# Side-chain swaps in an antibody Fv against a Haloarchaeobius protein

The target is a Haloarchaeobius protein annotated as "polyketide cyclase / dehydrase and lipid transport".

Target sequence: MNTVSLTRSIDGSADAVRDAVGDLQAFTEAAGFDGVTVEDDVVTITNHVGLLEIQLELVVTRDDPETLVLEQRDGIFESMTTWYTVTGDTESCEVTAETEFALDVAIVGQVLDATVIKRQRSTELTRQLDWLQERFGDGP

Starting Fv, with the heavy and light chains each numbered sequentially: VH: QVQLQESGAEVMKPGASVKISCKATGYPIGGQYLEWMKQRPGGGLEYIGEILISGGTAYYNEKFKGKATFTADTSSNTAYMQLSSLTSEDSAVYYCARNIFFILYWGQGTTLTVSS VL: DIELTQSPATLSVTPGDSVSLSCRASQSVDTFLHWYQQKSHEPPRLLIKYASTLESGIPSRFSGSGSGTDFTLSINSVETEDFGMYFCGQDDDIIFTFGGGTKLEIK

The predicted pose of the binder on its target:
């Protein structure tokens, strides 16, 4: 099991930032995926690595006032779950983005190793958190 | 066969602007970031920034903010870098590159000469 | 920004010699350091990825080692086609930085 976790302070109300995180189309696109389609609680992501097309289907499994959770329903991972947690008050908040994933050794050992995937995921989450900071400003 | 083709050499006067193109062939360019680099005479390489072709998201190295502007046209699979207010310090070879899991695969480069 | 310092700046060798080129990072980049070769009038070409993995199509006389801050590119029995510039490069939170390069020249 591999884990990536990032925390960022945002100069915006927790409710407003949580609403932005909940804009699945825009927030998912901020990660830099090739294609993003949102239908109900299903987010479909397409990403290209050279000539290889990777597609993931993620389902919203938790949508609370503080926390949004997406789990892979179909894709290249054996399992993949991401948590976005927004805690704070009306003036500032912290956003924690965390992904846990497991790789199918037979598939990944031929294409990508877990260390490279962890760094790619860290970059994707960083872009999402940067997108929030651009909209609201840095927190304390 | 995946390739990045940059526009041809440019000769410009100080104070002008130039737009360098980078066309991708052999794959859909959509959601991939393209990286831009500068190499001055003497061989040093500098990172200018990146653009997400489909979303228009761009990051600029602080040194190049106000100097470089990125755009893209997904229908032609082409990214563009505009350099403004040219000076002789802008004379360099400019590269676009694909970022594949933190590895750069470079285009052929565009030589820019800024002279009076 | 992470600074990459390459040494030596110039390395003069005879074909058949074995050489090592150094790249030192100002802070850890783990294994996310890559080596590129650039010949006159050509774009950089990837040689070694992730510190030690040889890129497909690159001769086995090239090898890379290191992690963290200290990295080495080795060429076993230099051939005449190997003369040119060698750069290390890395990314740091979306920002790419490059070493100043090592010129490998005949003599």
């Amino acid at each position: 099991m591999n884990t990536v976790s990032l925390t960022r302070s945002i100069d915006g109300s927790a409710d407003a930032v949580r609403d932005a995180v909940g804009d699945l189309q825009a927030f998912t696109e901020a990660a830099g995926f090739d294609g993003v389609t949102v239908e109900d609680d299903v987010v479909t992501i397409t990403n290209h690595v050279g000539l290889l097309e990777i597609q993931l289907e993620l389902v919203v499994t938790r949508d609370d006032p503080e926390t949004l959770v997406l789990e892979q329903r179909d894709g290249i991972f054996e399992s993949m779950t991401t948590w976005y947690t927004v805690t704070g008050d009306t003036e500032s908040c912290e956003v924690t983005a965390e992904t846990e994933f497991a790789l199918d050794v037979a598939i990944v050992g031929q294409v990508l190793d877990a260390t490279v995937i962890k760094r790619q995921r860290s970059t994707e989450l960083t872009r999402q958190l940067d997108w929030l900071q651009e909209r609201f400003g840095d927190g304390p | 066969q995946v390739q990045l083709q940059e526009s041809g050499a440019e000769v410009m006067k100080p104070g002008a602007s130039v737009k360098i193109s980078c066309k991708a062939t052999g794959y859909p360019i959509g959601g991939q970031y393209l990286e831009w680099m500068k190499q001055r005479p003497g061989g040093g390489l500098e990172y200018i920034g990146e653009i997400l072709i489909s979303g228009g998201t761009a990051y600029y190295n602080e040194k190049f903010k106000g100097k470089a502007t990125f755009t893209a046209d997904t229908s032609s699979n082409t990214a563009y870098m505009q350099l403004s207010s040219l000076t002789s310090e802008d004379s360099a070879v400019y590269y676009c590159a694909r970022n594949i899991f933190f590895i750069l695969y470079w285009g052929q480069g565009t030589t820019l000469t800024v002279s009076s | 920004d992470i600074e990459l310092t390459q040494s030596p700046a110039t390395l003069s060798v005879t074909p058949g010699d074995s050489v090592s080129l150094s790249c030192r990072a100002s802070q850890s980049v783990d294994t996310f350091l890559h080596w590129y070769q650039q010949k006159s009038h050509e774009p950089p070409r990837l040689l070694i990825k992730y510190a030690s993995t040889l890129e497909s199509g690159i001769p086995s006389r090239f090898s890379g080692s290191g992690s963290g801050t200290d990295f080495t590119l080795s060429i076993n029995s230099v051939e005449t086609e190997d003369f040119g510039m060698y750069f290390c490069g890395q990314d740091d939170d979306i920002i790419f930085t490059f070493g100043g390069g090592t010129k490998l020249e005949i003599k």

All structures and outcomes here come from computed predictions of the interface, not from measurements.

## Heavy CDR3 and its neighbours

Heavy Phe101 rests against target Val49, Leu112, Val116 and Gln120. Is heavy p.Phe101Asp tolerated without loss of predicted affinity?

Prediction: No, modelled affinity falls sharply, and the starting Fv remains the working design. The variant cannot be placed on the target with confidence, so its contacts are unknown. The likely problem is that a short, charged side chain replaces a large ring in a mostly hydrophobic patch, where it would shed water without finding an opposite charge.

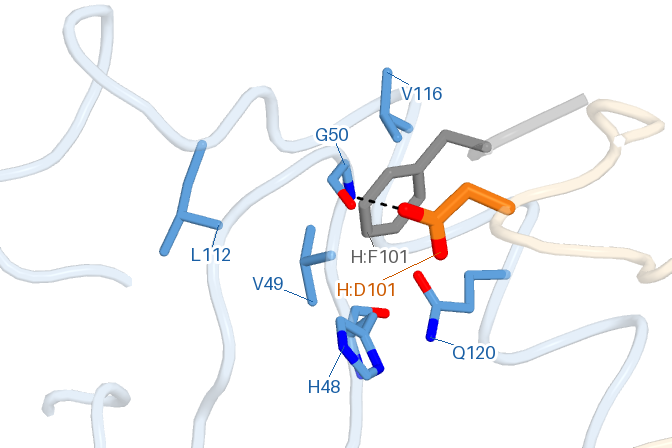
Heavy p.Phe101Asp is shown with the old side chain in gray, the new one in orange and target residues, including Val49, Leu112, Val116 and Gln120, in blue. Here and below, any dashes link polar atoms that lie close in one sampled model; the discussion ignores those that don't recur across predictions.

Heavy Tyr33 lies against target Arg127, heavy Phe101 occupies the patch around target Leu112, and light Phe32 covers target Thr115, Val116 and Arg119. Does combining heavy p.Tyr33Lys, heavy p.Phe101Asn and light p.Phe32Tyr hurt or help binding?

Prediction: It hurts predicted binding badly, and the swaps are dropped. No reliable binding arrangement emerges. Asparagine, like aspartate, probably cannot replace the ring at heavy position 101, and lysine may repel target Arg127, but this design does not separate their effects.

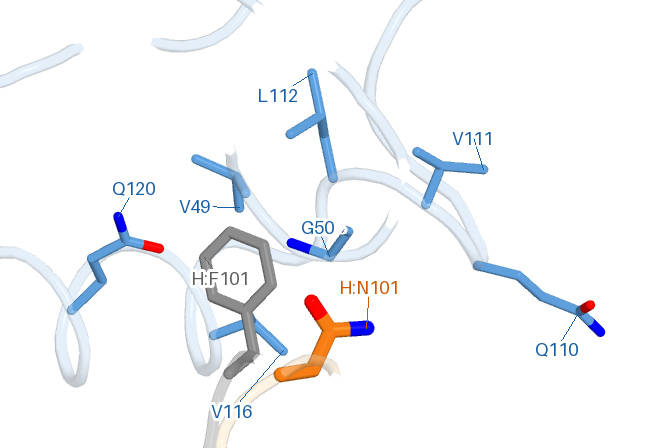
Heavy p.Phe101Asn is shown with target residues including Val49, Leu112, Val116 and Gln120.

Heavy Ile29 has no steady target contact, while heavy Phe102 lies along target Arg119, Gln120 and Thr123. Light Asp91 holds that same arginine through a salt bridge and a backbone hydrogen bond. Is the design with heavy p.Ile29Leu, heavy p.Phe102Gly and light p.Asp91Gly predicted to be the better binder?

Prediction: No, it is predicted to be far worse, and the working design stands. Its position on the target is uncertain. The glycines remove both a ring and a negative charge from around target Arg119 and may also loosen their loops, though no single swap can be blamed.

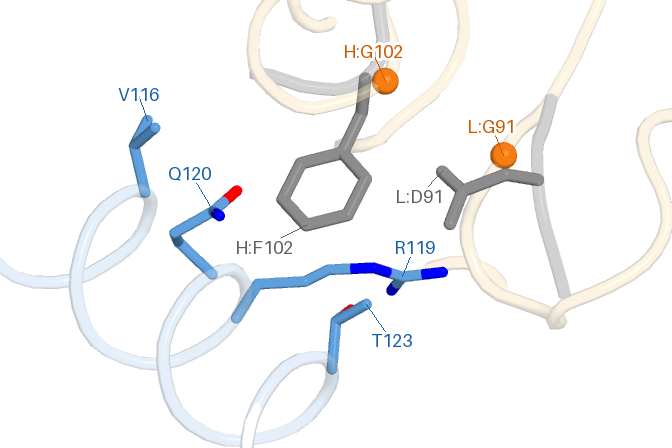
Heavy p.Phe102Gly and light p.Asp91Gly are laid onto the earlier design's pose beside target Val116, Arg119, Gln120 and Thr123.

Suppose heavy p.Phe102Trp alone enlarges the ring that meets target Arg119, Gln120 and Thr123. What happens to binding?

Prediction: Binding is expected to decrease, so phenylalanine stays. The model offers no dependable contacts for the tryptophan. Aromatic character alone appears insufficient, perhaps because the larger ring fits poorly against this target helix.

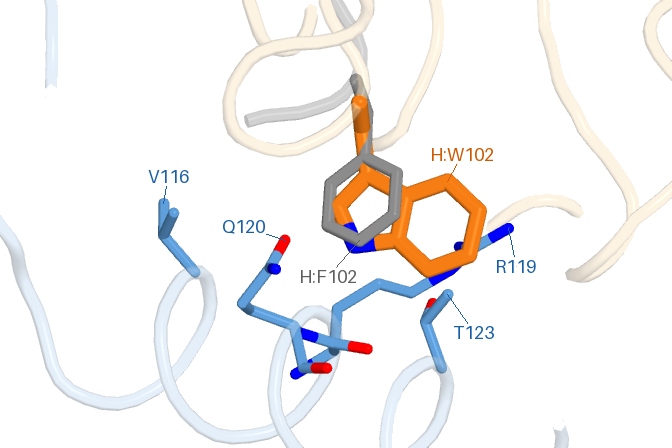
Heavy p.Phe102Trp is shown with target Val116, Arg119, Gln120 and Thr123.

The backbone of heavy Gly31 hydrogen-bonds to target Asp34, heavy Leu52 sits against target Gly32, and heavy Phe102 meets the helix around target Gln120. Are heavy p.Gly31Met, p.Leu52Thr and p.Phe102Arg tolerated together without loss of predicted affinity?

Prediction: No, computed affinity drops steeply, and none is kept. The complex is too uncertain to reveal new contacts. An arginine near target Arg119 could be repelled, although crowding at heavy position 31 or reduced packing at 52 could also contribute.

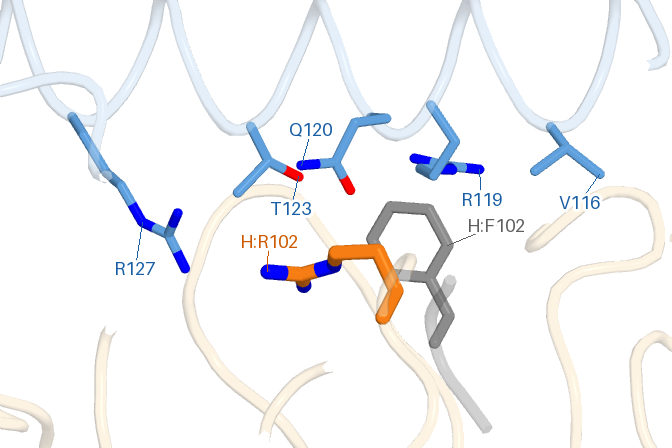
Heavy p.Phe102Arg is shown with target Val116, Arg119, Gln120, Thr123 and Arg127.

## The CDR1 loops

Light Thr31 makes no consistent contact with the target. Does light p.Thr31Lys hurt or help binding?

Prediction: It helps predicted binding, and light Lys31 enters the working design. The lysine forms a salt bridge with target Asp113, and elsewhere heavy Tyr33 gains a hydrogen bond to the backbone of target Ala30. The long, positive side chain probably helps by reaching an acidic group that threonine leaves unused.

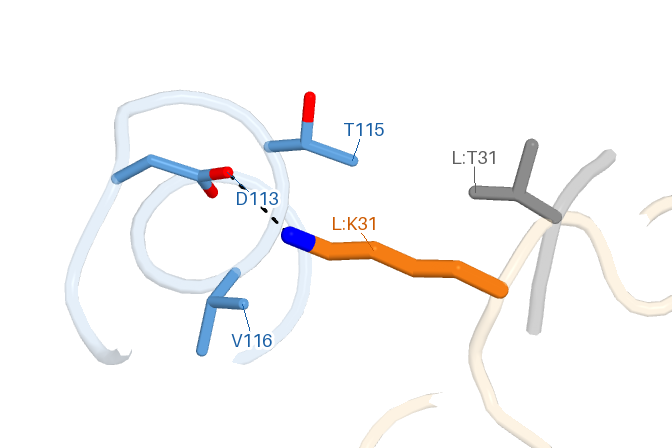
Light p.Thr31Lys is shown with target Asp113, Thr115 and Val116.

In this working design, heavy Ile29 just grazes target Asp34. Is the heavy p.Ile29Val variant predicted to be the better binder?

Prediction: No, it is predicted to be comparable, and the working design is unchanged. Valine has no steady target contact, while heavy Tyr59 comes to rest against target Asp130. Shortening a side chain so marginal to the interface seems to matter little.

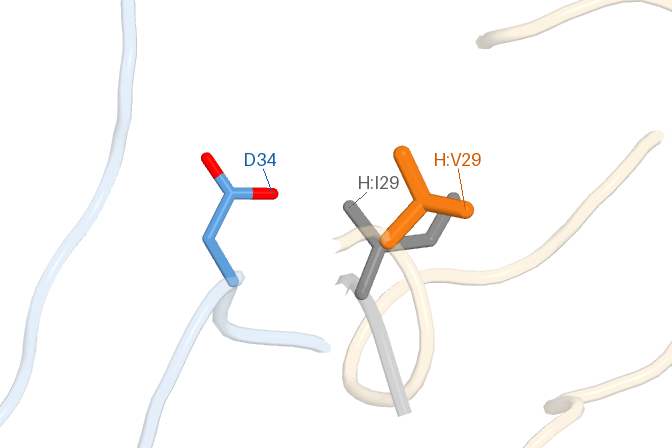
Heavy p.Ile29Val is shown with target Asp34.

Light Phe32 spans target Thr115, Val116 and Arg119. If light p.Phe32Asn is introduced, what happens to binding?

Prediction: Modelled binding decreases, so the swap is left behind. Asparagine still meets target Arg119 but no longer packs against Thr115 or Val116. The broad, nonpolar ring probably covers this stretch of helix in a way that a small amide cannot.

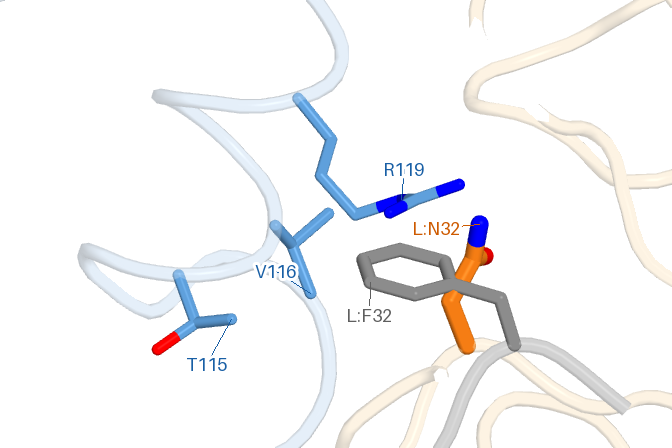
Light p.Phe32Asn is shown with target Thr115, Val116 and Arg119.

## Heavy CDR2 and the surrounding loops

Only glancing contacts link heavy Ile29 to target Asp34, heavy Thr57 to target Trp131 and Glu134, and heavy Asn99 to target Arg127. Are heavy p.Ile29Val, p.Thr57Ile and p.Asn99Ile tolerated together without loss of predicted affinity?

Prediction: Yes, and predicted affinity even improves, so all three join the working design. Heavy Ile57 now packs against target Trp131 and Glu134, while heavy Val29 and Ile99 still only brush their partners. Elsewhere, the salt bridge from light Asp91 to target Arg119 reappears, and heavy Gln32 loses a hydrogen bond to target Asp34. Added nonpolar surface against the tryptophan is a plausible contributor, but the swap at heavy position 57 is not isolated and cannot take the credit alone.

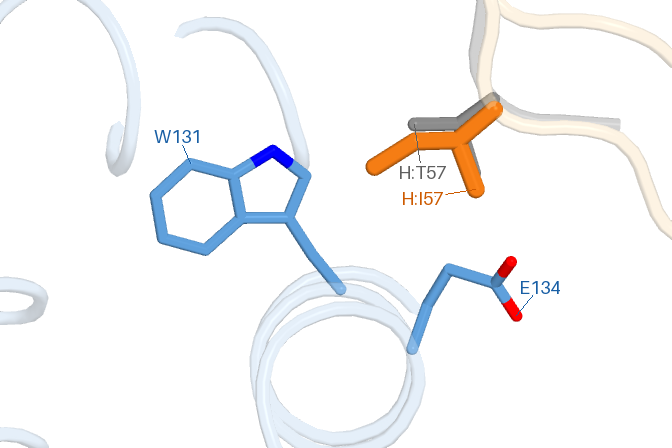
Heavy p.Thr57Ile is shown with target Trp131 and Glu134.

Heavy Pro28, in CDR1, makes only faint contact with target Asp34. Does heavy p.Pro28Ser hurt or help binding?

Prediction: Neither, as computed binding is about the same, and proline stays. Serine's contact with target Asp34 is just as faint, suggesting that neither a rigid ring nor a hydroxyl offers much advantage here.

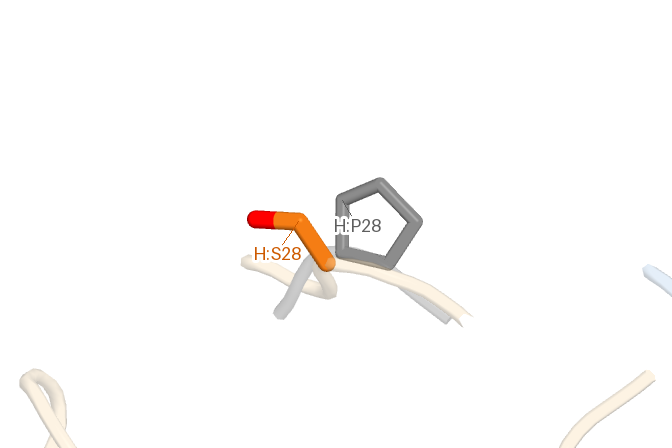
Heavy p.Pro28Ser is shown with no target residue near enough to be drawn.

Heavy Ser54 hydrogen-bonds to target Glu29, light Asp30 skims target Thr115, and light Phe32 covers target Thr115, Val116 and Arg119. Is the design with heavy p.Ser54Asp, light p.Asp30Asn and light p.Phe32Leu predicted to be the better binder?

Prediction: No, it is predicted to be much worse and is set aside. The model finds no convincing placement for it. Aspartate would bring a negative charge close to target Glu29, and leucine may cover the helix less well than a flat ring. Both explanations are plausible, but the swaps cannot be judged separately.

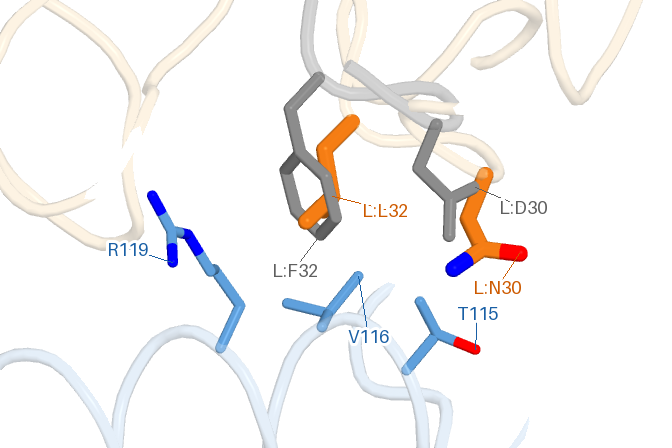
Light p.Phe32Leu and p.Asp30Asn are shown with target Thr115, Val116 and Arg119.

Heavy Gly30 lightly contacts target Glu29, Phe33, Asp34 and Gly35. Heavy Ile57 rests on target Trp131 and Glu134, and heavy Ile103 has no steady partner on the target. What happens to binding with heavy p.Gly30Ser, p.Ile57Asn and p.Ile103Val?

Prediction: Predicted binding stays roughly level, and the swaps are not carried forward. Heavy Asn57 keeps the packing against target Trp131 but not Glu134, and heavy Val103 still lacks a steady contact. New backbone-to-backbone hydrogen bonds join heavy Ser30 to target Asp34 and heavy Gln32 to target Phe33. These may offset the lost packing, or isoleucine at heavy position 57 may simply matter little.

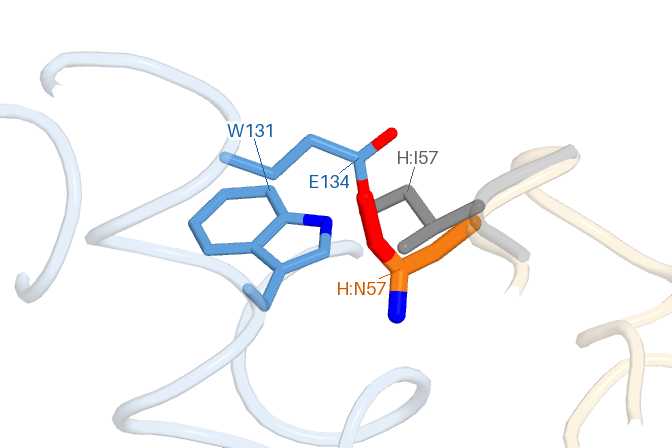
Heavy p.Ile57Asn is shown with target Trp131 and Glu134.

## Heavy CDR3 and the wider interface

Heavy Tyr59 leans on target Asp130 and hydrogen-bonds to the backbone of target Trp131. Heavy Phe102 lies along target Arg119, Gln120 and Thr123, and light Asp30 grazes target Thr115. Are heavy p.Tyr59Glu, heavy p.Phe102Pro and light p.Asp30Asn tolerated without loss of predicted affinity?

Prediction: No, a large loss of affinity is expected, and the working design stands. No trustworthy contacts can be read from this model. Glutamate may be repelled by target Asp130, and proline removes an aromatic ring while constraining the CDR3 backbone, but each swap's share is unknown.

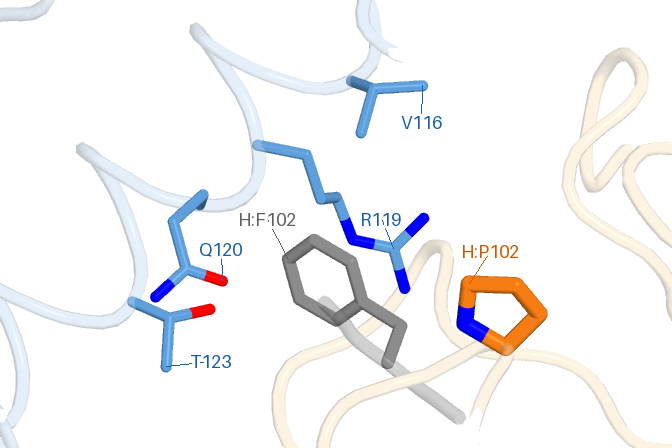
Heavy p.Phe102Pro is laid onto the earlier design's pose beside target Val116, Arg119, Gln120 and Thr123.

Heavy Ile100 sits against Val49 in a target strand. Does heavy p.Ile100Ser hurt or help binding?

Prediction: It helps modelled binding, and the swap is kept. Serine hydrogen-bonds to target Asn47 and the backbone of target His48, so a small hydroxyl probably suits this strand's polar groups better than a branched hydrocarbon does.

Other contacts shift too and may share in the gain. Heavy Phe102 leaves target Arg119 and Gln120 and meets Val49, while heavy Gln1 loses its packing against target Leu51. Heavy Arg98 gains a hydrogen bond to the backbone of target Gly32, though it also approaches the like charge of target Arg127.

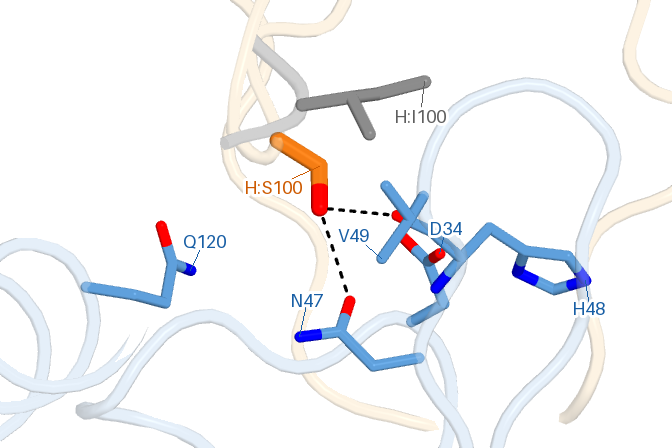
Heavy p.Ile100Ser is shown with target Asp34, Asn47, His48, Val49 and Gln120.

## The whole interface

The best design overall carries heavy p.Ile29Val, p.Thr57Ile, p.Asn99Ile and p.Ile100Ser, together with light p.Thr31Lys. It is predicted to bind far better than the starting Fv, and its interface is modelled with moderate confidence.

Final sequence: VH: QVQLQESGAEVMKPGASVKISCKATGYPVGGQYLEWMKQRPGGGLEYIGEILISGGIAYYNEKFKGKATFTADTSSNTAYMQLSSLTSEDSAVYYCARISFFILYWGQGTTLTVSS VL: DIELTQSPATLSVTPGDSVSLSCRASQSVDKFLHWYQQKSHEPPRLLIKYASTLESGIPSRFSGSGSGTDFTLSINSVETEDFGMYFCGQDDDIIFTFGGGTKLEIK

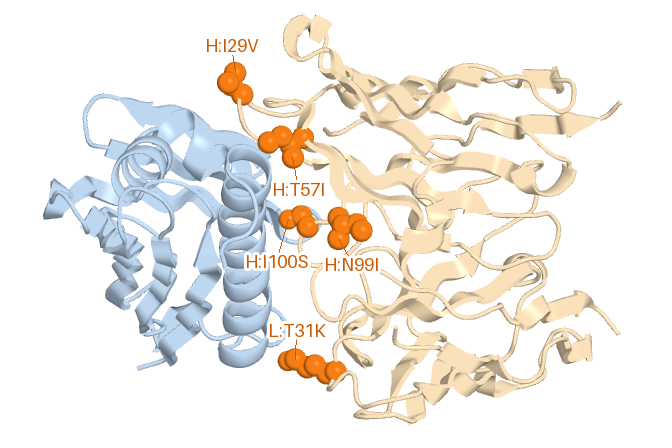
The whole final complex is shown with the target in pale blue, the binder in pale orange and the side chains that differ from the start as orange spheres.

The predictions favor phenylalanine at heavy positions 101 and 102 and light position 32, covering the target surface around Val49, Leu112 and Val116. A single swap at each position supports this. Beside those rings, they favor a positive side chain at light position 31 for target Asp113 and a small hydrogen-bonding one at heavy position 100 for target Asn47 and His48. Isoleucine at heavy position 57 is a less certain preference, since it is only ever changed alongside other residues.

The final model also pairs acidic side chains with the target's arginines: heavy Glu35 and Glu50 with Arg127, and light Asp92 with Arg119, which the backbone of light Asp91 also holds. Heavy Tyr33, Ser54 and Tyr59 add hydrogen bonds. None of these positions is tested alone.

The predictions disfavor small polar replacements for the rings at heavy position 101 and light position 32, and tryptophan at heavy position 102. Combined swaps also caution, less firmly, against glycine, proline or arginine at heavy position 102 and against new acidic groups facing target Glu29 or Asp130.